# Mutating a minibinder against a PadR domain protein

The surface this binder covers is a helical stretch of small and aromatic side chains, bordered by lysines and by strands that contribute tryptophan, tyrosine and more positive charge. It belongs to a transcription regulator PadR N-terminal domain-containing protein from the TACK group. All structures and binding outcomes here are computed predictions, with nothing measured at the bench.

Target sequence: MTRPKRETEKVEDLVWKDLAPYIILALLEKEPLHGYGVKKKILELSHAKMGSTTIYAIIYSLMKLGLVEGVWQDRRKVYKLTDKGKYVLDISRKAISQTITA

Starting minibinder, 93 residues: ESVFARYIELLIEYLRENGLDDLADQMARYFGDPGTSLAEAAYEFLSSLTDEQEDIFFDVLFEFAQEMEDAGDDSPDRFFLAMMRGNAADYLD

Computed backbone of the complex, before any changes:
């Protein structure tokens, strides 16, 4: 019976889906990544198995907001933060820290 | 004809124009099945991709969406999200 682990995984799924945009920005702050690289790191951090289509949808949204840009490298796009993306990530990190410590 | 079906045809043509005939043929096979809804076809097609094909397809899809937006079409975001949502159902199980 998988009840305790399954309930925990459902809660983690909810959290990861709401935080995924922030997590992706944080990953790209460390280094530019292919879409597959972002997907792999998210799967390693999440038991919830957030799928590739959801991850690419978030990347697309972040690009539309001007927070992420894609650069062609060796026939594949490498995604990286824009200056606006770095600014938004810093604001988000500060807001979360202030809320938790307030 | 739905706007979604029209964009599927345009995307297949775009893939061919970019030298991705194998991927275009694969997409056309899934979306050409009259017994399958567009949402089902999107799910099956995206599920059929290798990791390399997936990266290539989404990179091209992003370019396609940008080109349509630059031409003054405001539907690309809805098409992109509709294509993705058909596949996102697996994560809610």
């Amino acid at each position: 019976m998988t009840r305790p682990k399954r309930e925990t995984e459902k809660v983690e799924d909810l959290v990861w889906k709401d935080l995924a945009p922030y997590i992706i920005l944080a990953l790209l702050e460390k280094e530019p990544l292919h879409g597959y690289g972002v997907k792999k790191k998210i799967l390693e951090l999440s038991h919830a198995k957030m799928g590739s289509t959801t991850i690419y949808a978030i990347i697309y949204s972040l690009m539309k907001l001007g927070l992420v840009e894609g650069v062609w490298q060796d026939r594949r796009k490498v995604y990286k933060l824009t200056d606006k993306g770095k600014y938004v990530l810093d604001i988000s990190r500060k807001a979360i820290s202030q809320t938790i410590t307030a | 004809e739905s706007v979604f079906a029209r964009y599927i045809e345009l995307l297949i043509e775009y893939l061919r124009e970019n030298g991705l005939d194998d991927l275009a043929d694969q997409m056309a096979r899934y979306f050409g099945d009259p017994g399958t809804s567009l949402a089902e076809a999107a799910y099956e097609f995206l599920s059929s991709l290798t990791d390399e094909q997936e990266d290539i397809f989404f990179d091209v899809l992003f370019e396609f969406a940008q080109e349509m937006e630059d031409a003054g079409d405001d539907s690309p975001d809805r098409f992109f999200l509709a294509m993705m949502r058909g596949n996102a159902a697996d994560y809610l199980d």

The binder docks through helices 4 and 5. Its F58, F62, F80 and M84 cover the patch around the target's T53, Y56, A57 and Y60, while its acidic residues pair with the target's K39, K64, R76 and K77. Each step mutates the parent sequence, meaning the best binder so far.

## Step 1: D55R+L92R

With D55R+L92R, the predicted hold on the target is looser. Binder D55 forms a salt bridge with target R76 and hydrogen bonds to target Y56 and the Y36 backbone, whereas binder L92 has no steady contact. The mutant cannot be placed reliably. Putting arginine opposite arginine is the likely problem, although the mutations are not separated. Neither is kept.

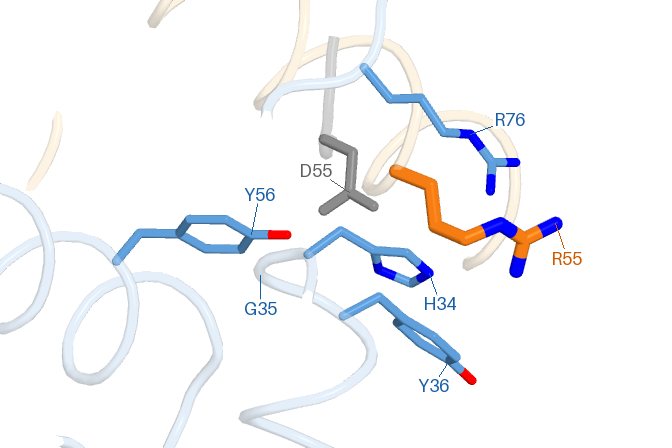
D55R beside target Y36, Y56 and R76, with the old side chain gray, the new one orange and target residues blue. Dashes in these pictures mark polar contacts in a single prediction; only those that persist from model to model count as bonds in the text.

## Step 2: F58D+M84T

Computationally, F58D+M84T binds far less favorably than the parent sequence and is dropped. Binder F58 rests against target T53 and Y56, and binder M84 against target T53 and A57. No dependable complex emerges for the mutant. Both replacements are smaller and more polar, and burying a carboxylate is costly, so the pair probably suits this uncharged patch poorly.

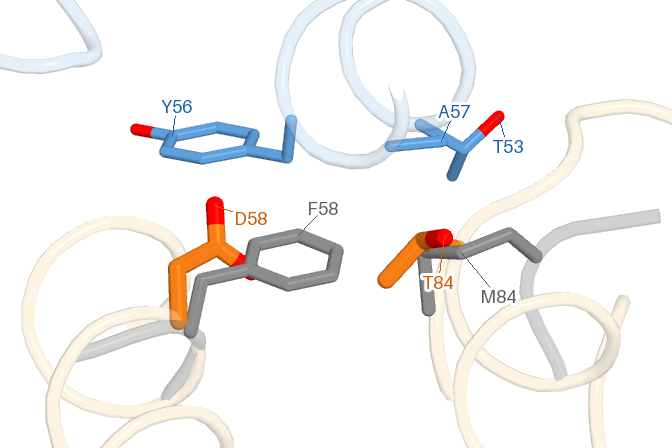
F58D+M84T laid onto the parent's pose, near target T53, Y56 and A57.

## Step 3: F58L+L92D

Next is F58L+L92D, and predicted affinity worsens. Leucine keeps binder position 58 nonpolar but replaces the ring that meets target T53 and Y56, while aspartate adds charge at a position with no regular partner. The docking is uncertain, so contacts cannot tell us which mutation matters. The parent sequence stays.

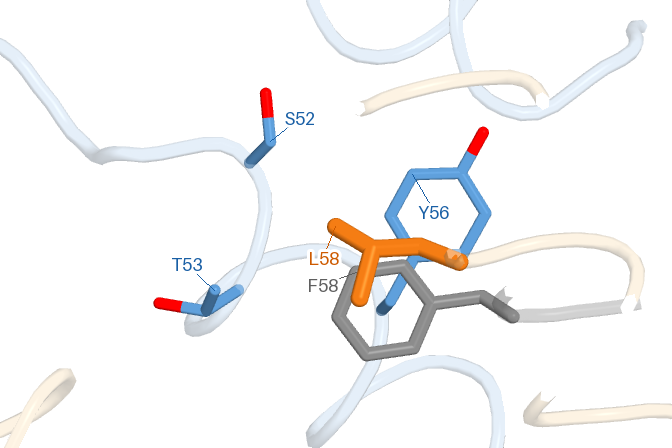
F58L beside target S52, T53 and Y56.

## Step 4: F58L+E69K

F58L+E69K loosens the modelled hold and is set aside. Alongside the same leucine, this reverses the charge of binder E69, the salt-bridge partner of target K64. Repulsion between lysines is plausible, but there is no trustworthy pose to check, and the leucine's share is unknown.

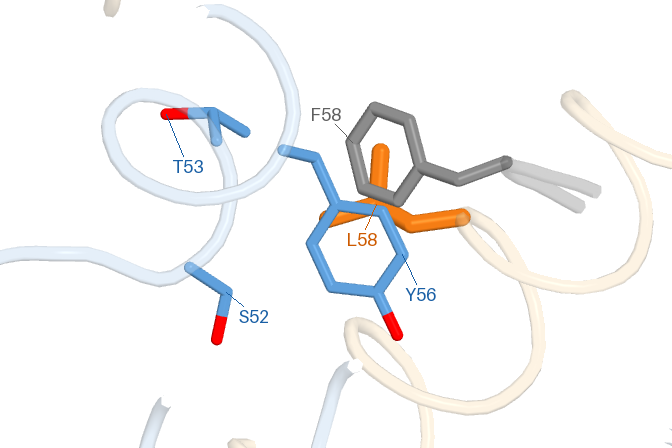
The F58L mutation of this pair, with target S52, T53 and Y56.

## Step 5: D51L+F58I

The binder carrying D51L+F58I is computed to bind less well than the parent sequence. Binder D51 lies against target Y36 and pairs with target K39, a salt bridge leucine cannot make. Isoleucine at binder position 58 branches near the backbone, offering target T53 and Y56 a different shape. Either could hurt, and the mutant's placement is unresolved. Both are discarded.

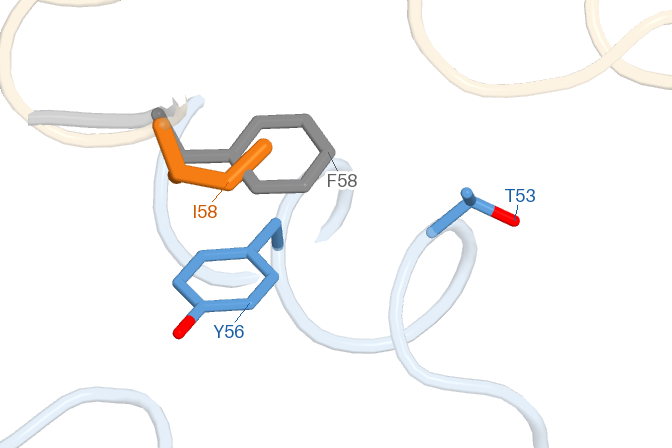
F58I laid onto the parent's pose, beside target T53 and Y56.

## Step 6: D55G+F58L

For D55G+F58L, expected affinity falls, so the parent sequence stands. Glycine removes the carboxylate that links binder position 55 to target Y36, Y56 and R76, and it generally destabilizes helices. That could account for the loss, but the complex is uncertain and F58L again comes with a companion.

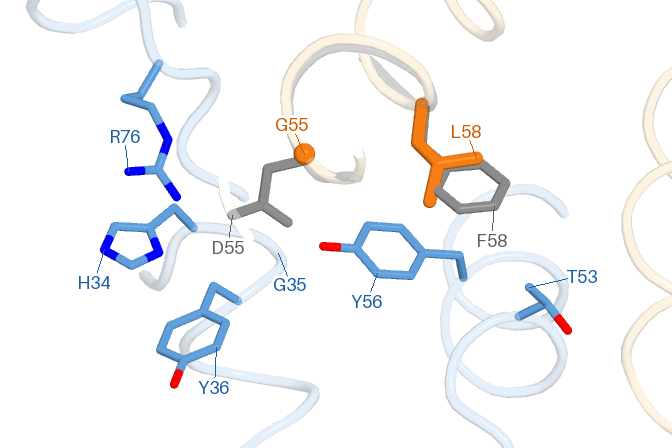
D55G+F58L near target Y36, T53, Y56 and R76.

## Step 7: D55E+E63H

With D55E+E63H, the predicted hold is about the same, and the pair is not adopted. Binder E55 keeps the salt bridge to target R76 but loses aspartate's hydrogen bonds. Binder E63 leans on target W72 and pairs with target K77, whereas histidine only grazes them. These contacts seem dispensable here, perhaps because binder position 55 is still negative.

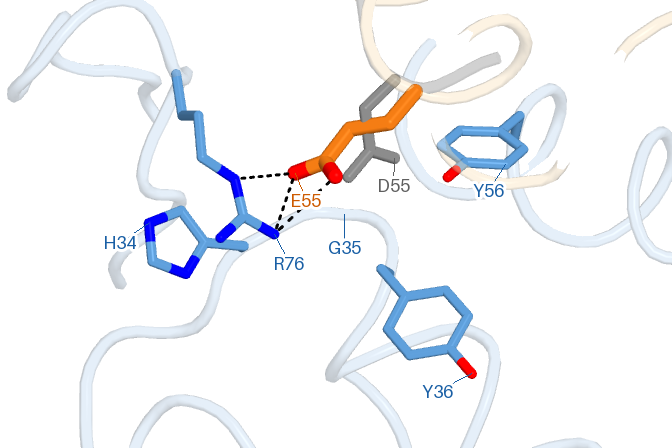
D55E beside target Y36, Y56 and R76.

## Step 8: F58E+F80H

Computationally, F58E+F80H binds much worse than the parent sequence and is rejected. Binder F58 covers target T53 and Y56, and binder F80 covers target A57 and Y60. The mutant has no credible docking. As in step 2, the likely cause is trading central hydrophobic side chains for ones that prefer water.

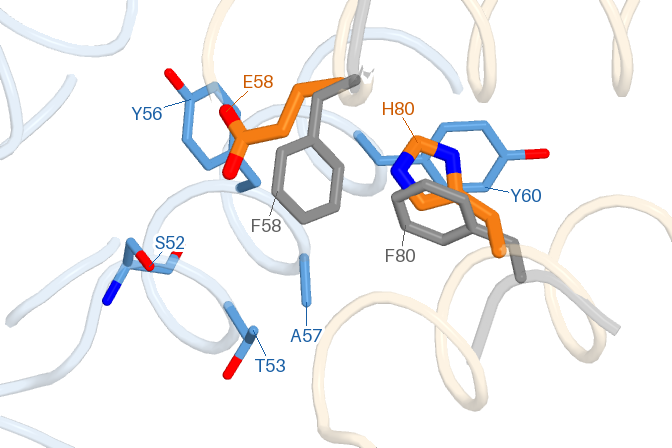
F58E+F80H laid onto the parent's pose, with target T53, Y56, A57 and Y60.

## Step 9: F62R+M84T

Next comes F62R+M84T, and predicted affinity drops. Binder F62 nestles among target Y56, I59, Y60, M63 and Y79, where no acid is available to balance an arginine. Threonine also shortens the binder's reach toward target T53 and A57. Lost nonpolar packing is a reasonable inference, though the new contacts cannot be established. Neither mutation carries forward.

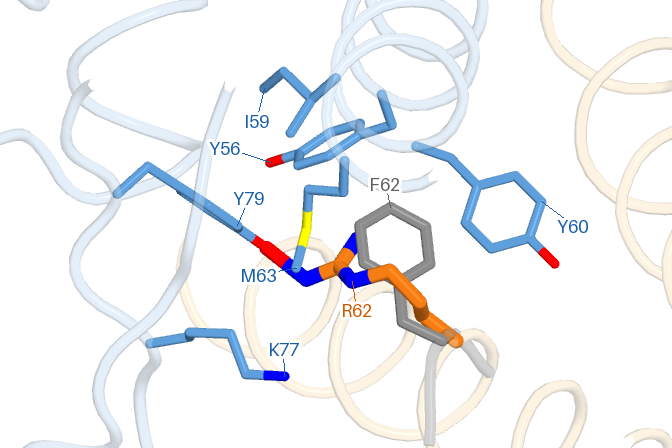
F62R among target Y56, I59, Y60, M63 and Y79.

## Step 10: D55K+D77T

D55K+D77T makes the modelled hold far looser and is dropped. Binder D55 pairs with target R76, while binder D77 pairs with target K64 and hydrogen bonds to target Y60. The mutant finds no convincing position. Reversing one charge and removing another probably weakens anchors on both sides of the hydrophobic patch.

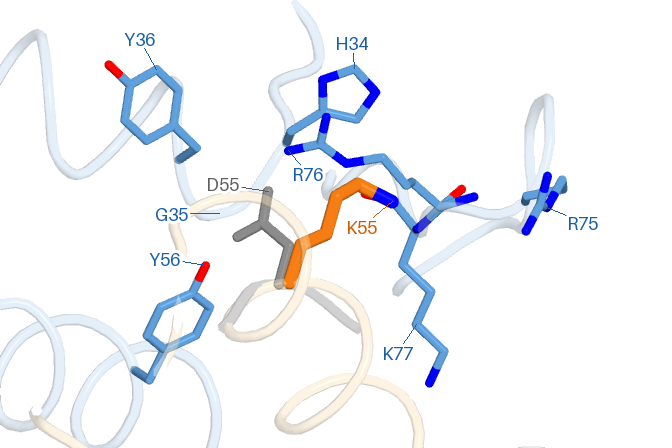
D55K laid onto the parent's pose, near target Y36, Y56, R75, R76 and K77.

## Step 11: F62L+Y91M

The binder with F62L+Y91M is computed to bind comparably to the parent sequence, which stays. Binder L62 still meets target Y56, Y60 and Y79 but no longer I59 or M63, and binder M91 loses tyrosine's contact with target T54. The pose shifts: target K39 switches from binder D51 to D55, and target Y36 loses its packing with the former and its backbone hydrogen bond with the latter. A smaller hydrophobic residue appears tolerable at binder position 62.

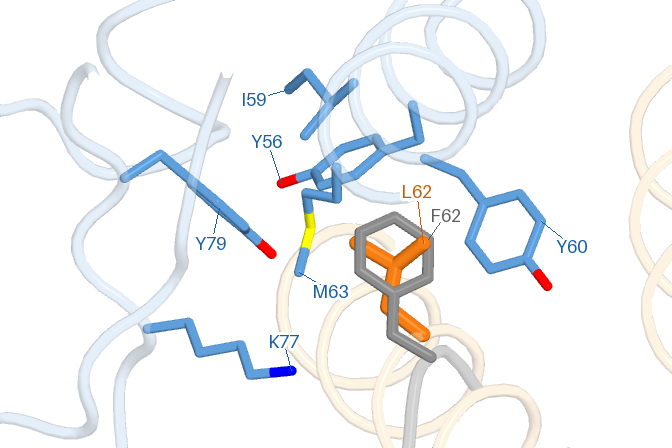
F62L among target Y56, I59, Y60, M63 and Y79.

## Step 12: D51N+Y91W

For D51N+Y91W, expected affinity is roughly maintained. Binder N51 still lies against target Y36 but gives up the salt bridge to target K39. Binder W91 makes no lasting contact, where tyrosine touches target T54. Neither lost interaction looks essential in this combination, and the parent sequence is unchanged.

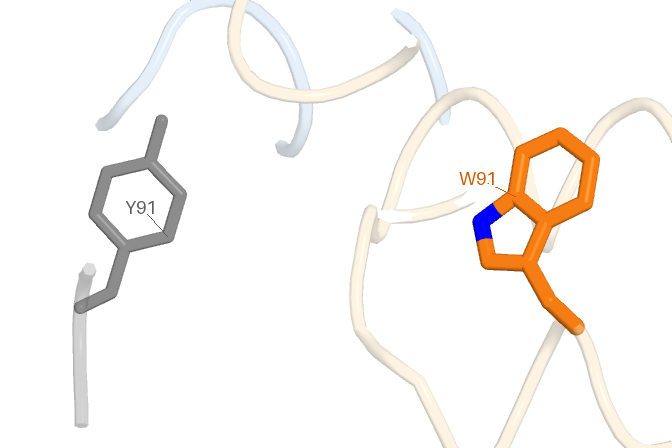
Y91W with the parent binder laid onto the new pose, and no target residue near enough to draw.

## Step 13: F58W+E63Y

With F58W+E63Y, the predicted hold is looser, and the pair is discarded. Tryptophan may be too bulky for binder F58's place against target T53 and Y56, and tyrosine cannot replace binder E63's salt bridge to target K77. Step 7 tolerates losing that bridge, which points toward bulk, but no reliable structure confirms it.

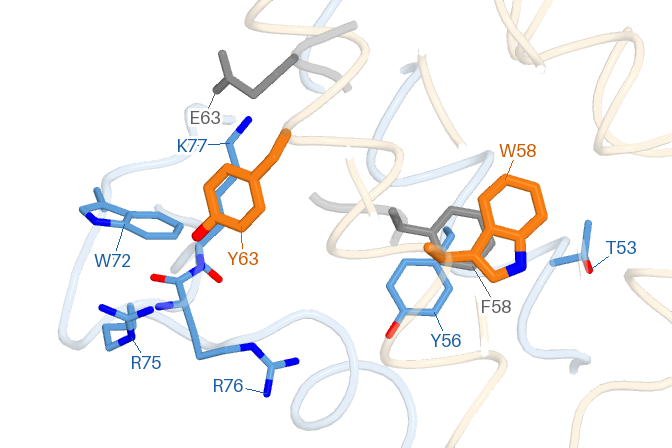
F58W+E63Y near target T53, Y56, W72 and K77.

## Step 14: F62I+A65T

Computationally, F62I+A65T binds more favorably and becomes the parent sequence. Binder I62 keeps target Y60 and M63 from phenylalanine's broader set of partners, and binder T65 just brushes target Y60, as alanine does. As in step 11, binder D55 takes over target K39 and loses its bond to the target's Y36 backbone, while binder D51 lets go of both.

These contacts do not readily explain a gain. The helix may seat more comfortably, but neither mutation can be credited alone.

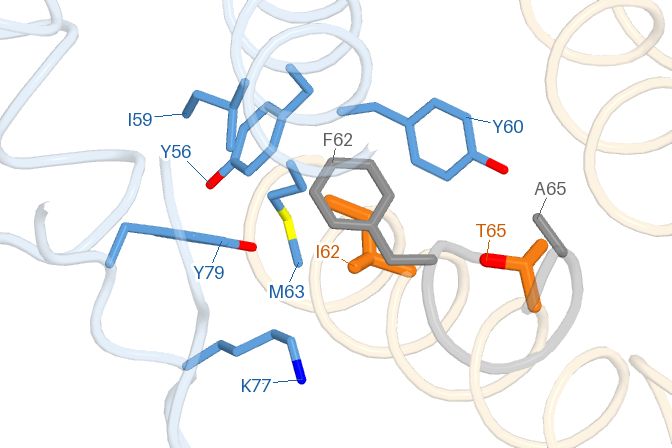
F62I+A65T with target Y56, I59, Y60, M63 and Y79.

## Step 15: F58R+Y91T

Next is F58R+Y91T, and predicted affinity worsens sharply. In the current parent sequence, binder F58 contacts target S52, T53 and Y56. Binder Y91 now lies against target K17, P21 and I58, with a backbone hydrogen bond to target S61. The mutant's docking is undetermined, but the result fits the other pairs that put a charge at binder position 58. Losing the tyrosine ring may add to the cost. Neither mutation is kept.

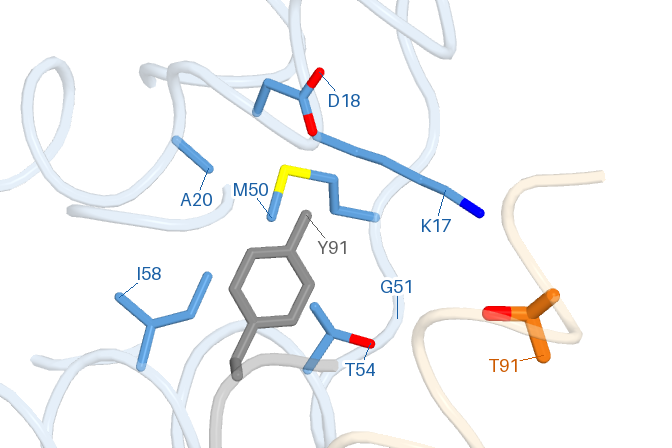
Y91T laid onto the parent's pose, near target K17, D18, T54 and I58.

## Step 16: F80M+Y91F

F80M+Y91F loosens the modelled hold and is set aside. Binder M80 retains target Y60 but loses target A57. Binder F91 touches target T54 in place of tyrosine's partners around target K17 and I58. Both replacements are hydrophobic, so the loss suggests that ring shape at 80, the hydroxyl at 91, or both matter to this binder.

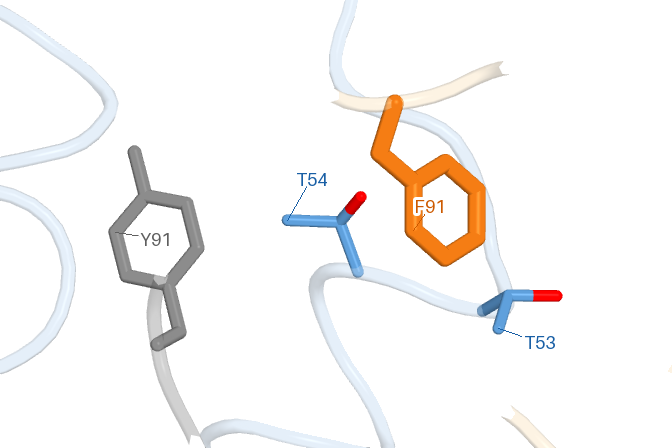
Y91F with the parent binder laid onto the new pose, beside target T53 and T54.

## Step 17: D59I+I62L

The binder carrying D59I+I62L is computed to bind far less well than the parent sequence and is dropped. Binder D59 sits against target W72 and K77, hydrogen bonding to the target's K77 backbone and Y79. Binder I62 meets target Y60 and M63. The mutant cannot be docked with confidence. Since leucine at 62 is tolerated in step 11, albeit in another background, suspicion falls mainly on D59I, whose side chain cannot hydrogen bond.

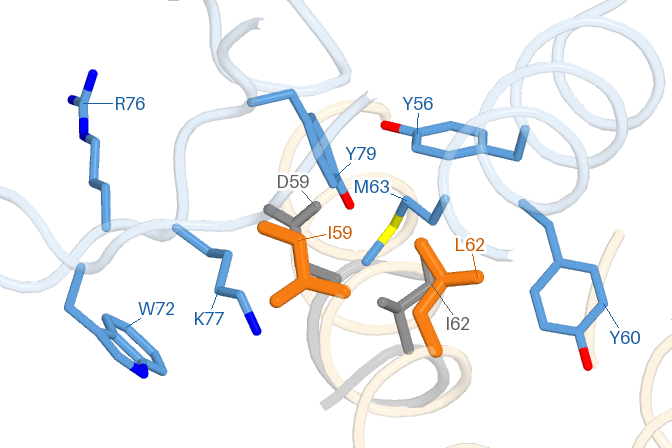
D59I+I62L near target Y60, M63, W72, K77 and Y79.

## Step 18: L81F+M84L

For L81F+M84L, predicted affinity improves, and both mutations join the parent sequence. Binder L81 has no steady partner, whereas F81 reaches target Y60. Binder L84 keeps methionine's contacts with target T53 and A57 but gives up one with target Y56. Extra aromatic packing is an attractive explanation, although the less flexible leucine could also help.

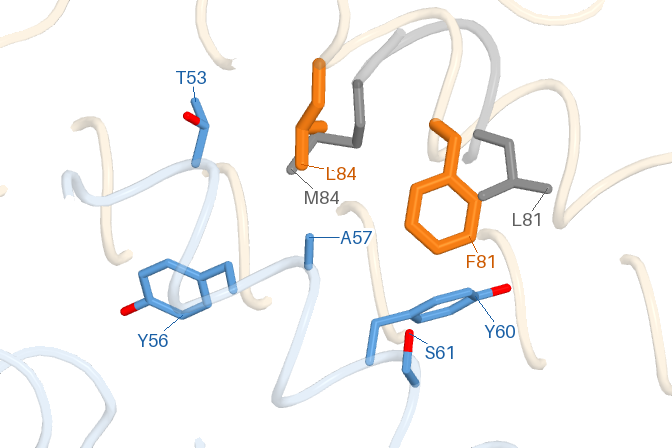
L81F+M84L beside target T53, Y56, A57 and Y60.

## Step 19: F58L+V60H

With F58L+V60H, the predicted hold is tighter, and both are kept. Binder L58 contacts target T53 and Y56 just as phenylalanine does, and binder H60 takes valine's place against target W72. Elsewhere, binder E54 gains packing with target S52, binder N87 gains a backbone hydrogen bond to target T53, and binder A88 settles against that same threonine.

F58L also appears in the losing pairs of steps 3, 4 and 6. Its companions may cause those losses, or leucine may suit only the repacked interface. Histidine's ring against tryptophan could equally supply this gain, and no variant separates these possibilities.

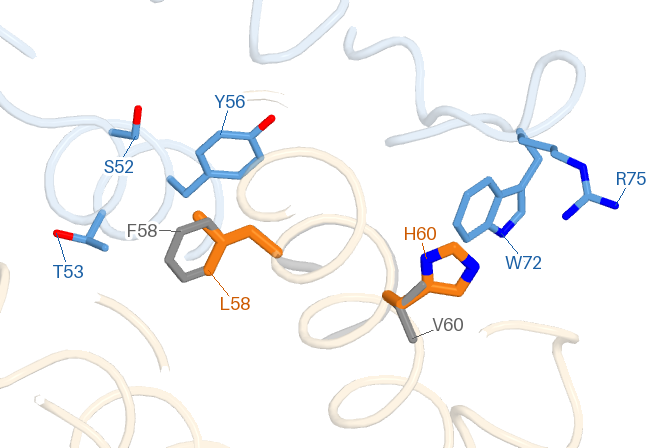
F58L+V60H with target S52, T53, Y56 and W72.

## The resulting design

The best design carries F58L+V60H+F62I+A65T+L81F+M84L. It is predicted to bind far better than the starting sequence, and its interface is modelled with confidence.

Final sequence: ESVFARYIELLIEYLRENGLDDLADQMARYFGDPGTSLAEAAYEFLSSLTDEQEDIFLDHLIEFTQEMEDAGDDSPDRFFFAMLRGNAADYLD

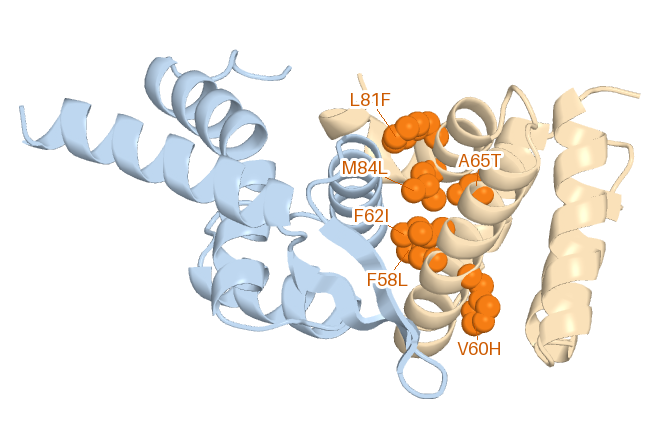
The whole final complex, with the target pale blue, the binder pale orange and side chains that differ from the start as orange spheres.

## What this target wants from a binder

The predictions favor a hydrophobic center with well-matched shapes. Binder L58, I62 and L84 supply medium-sized aliphatic side chains over target T53, Y56, A57, Y60, M63 and Y79. Binder F80 and F81 put rings against target A57 and Y60. At the margins, binder H60 meets target W72, T65 meets target Y60, and Y91 meets target T54 and I58.

Around that center, they favor acidic side chains. Binder D55 pairs with target K39 or R76 depending on the design, and binder D59 bonds to the target's K77 backbone and Y79. Binder E69 and D77 both pair with target K64. The charges at binder positions 51 and 63 appear more negotiable.

The predictions argue against either charge at binder position 58, arginine at 62, polar replacements at 80 or 84, basic residues at 55 or 69, and removing the carboxylates at 55, 59 or 77. Every step changes two residues, so treat each preference as an inference that may depend on the surrounding sequence.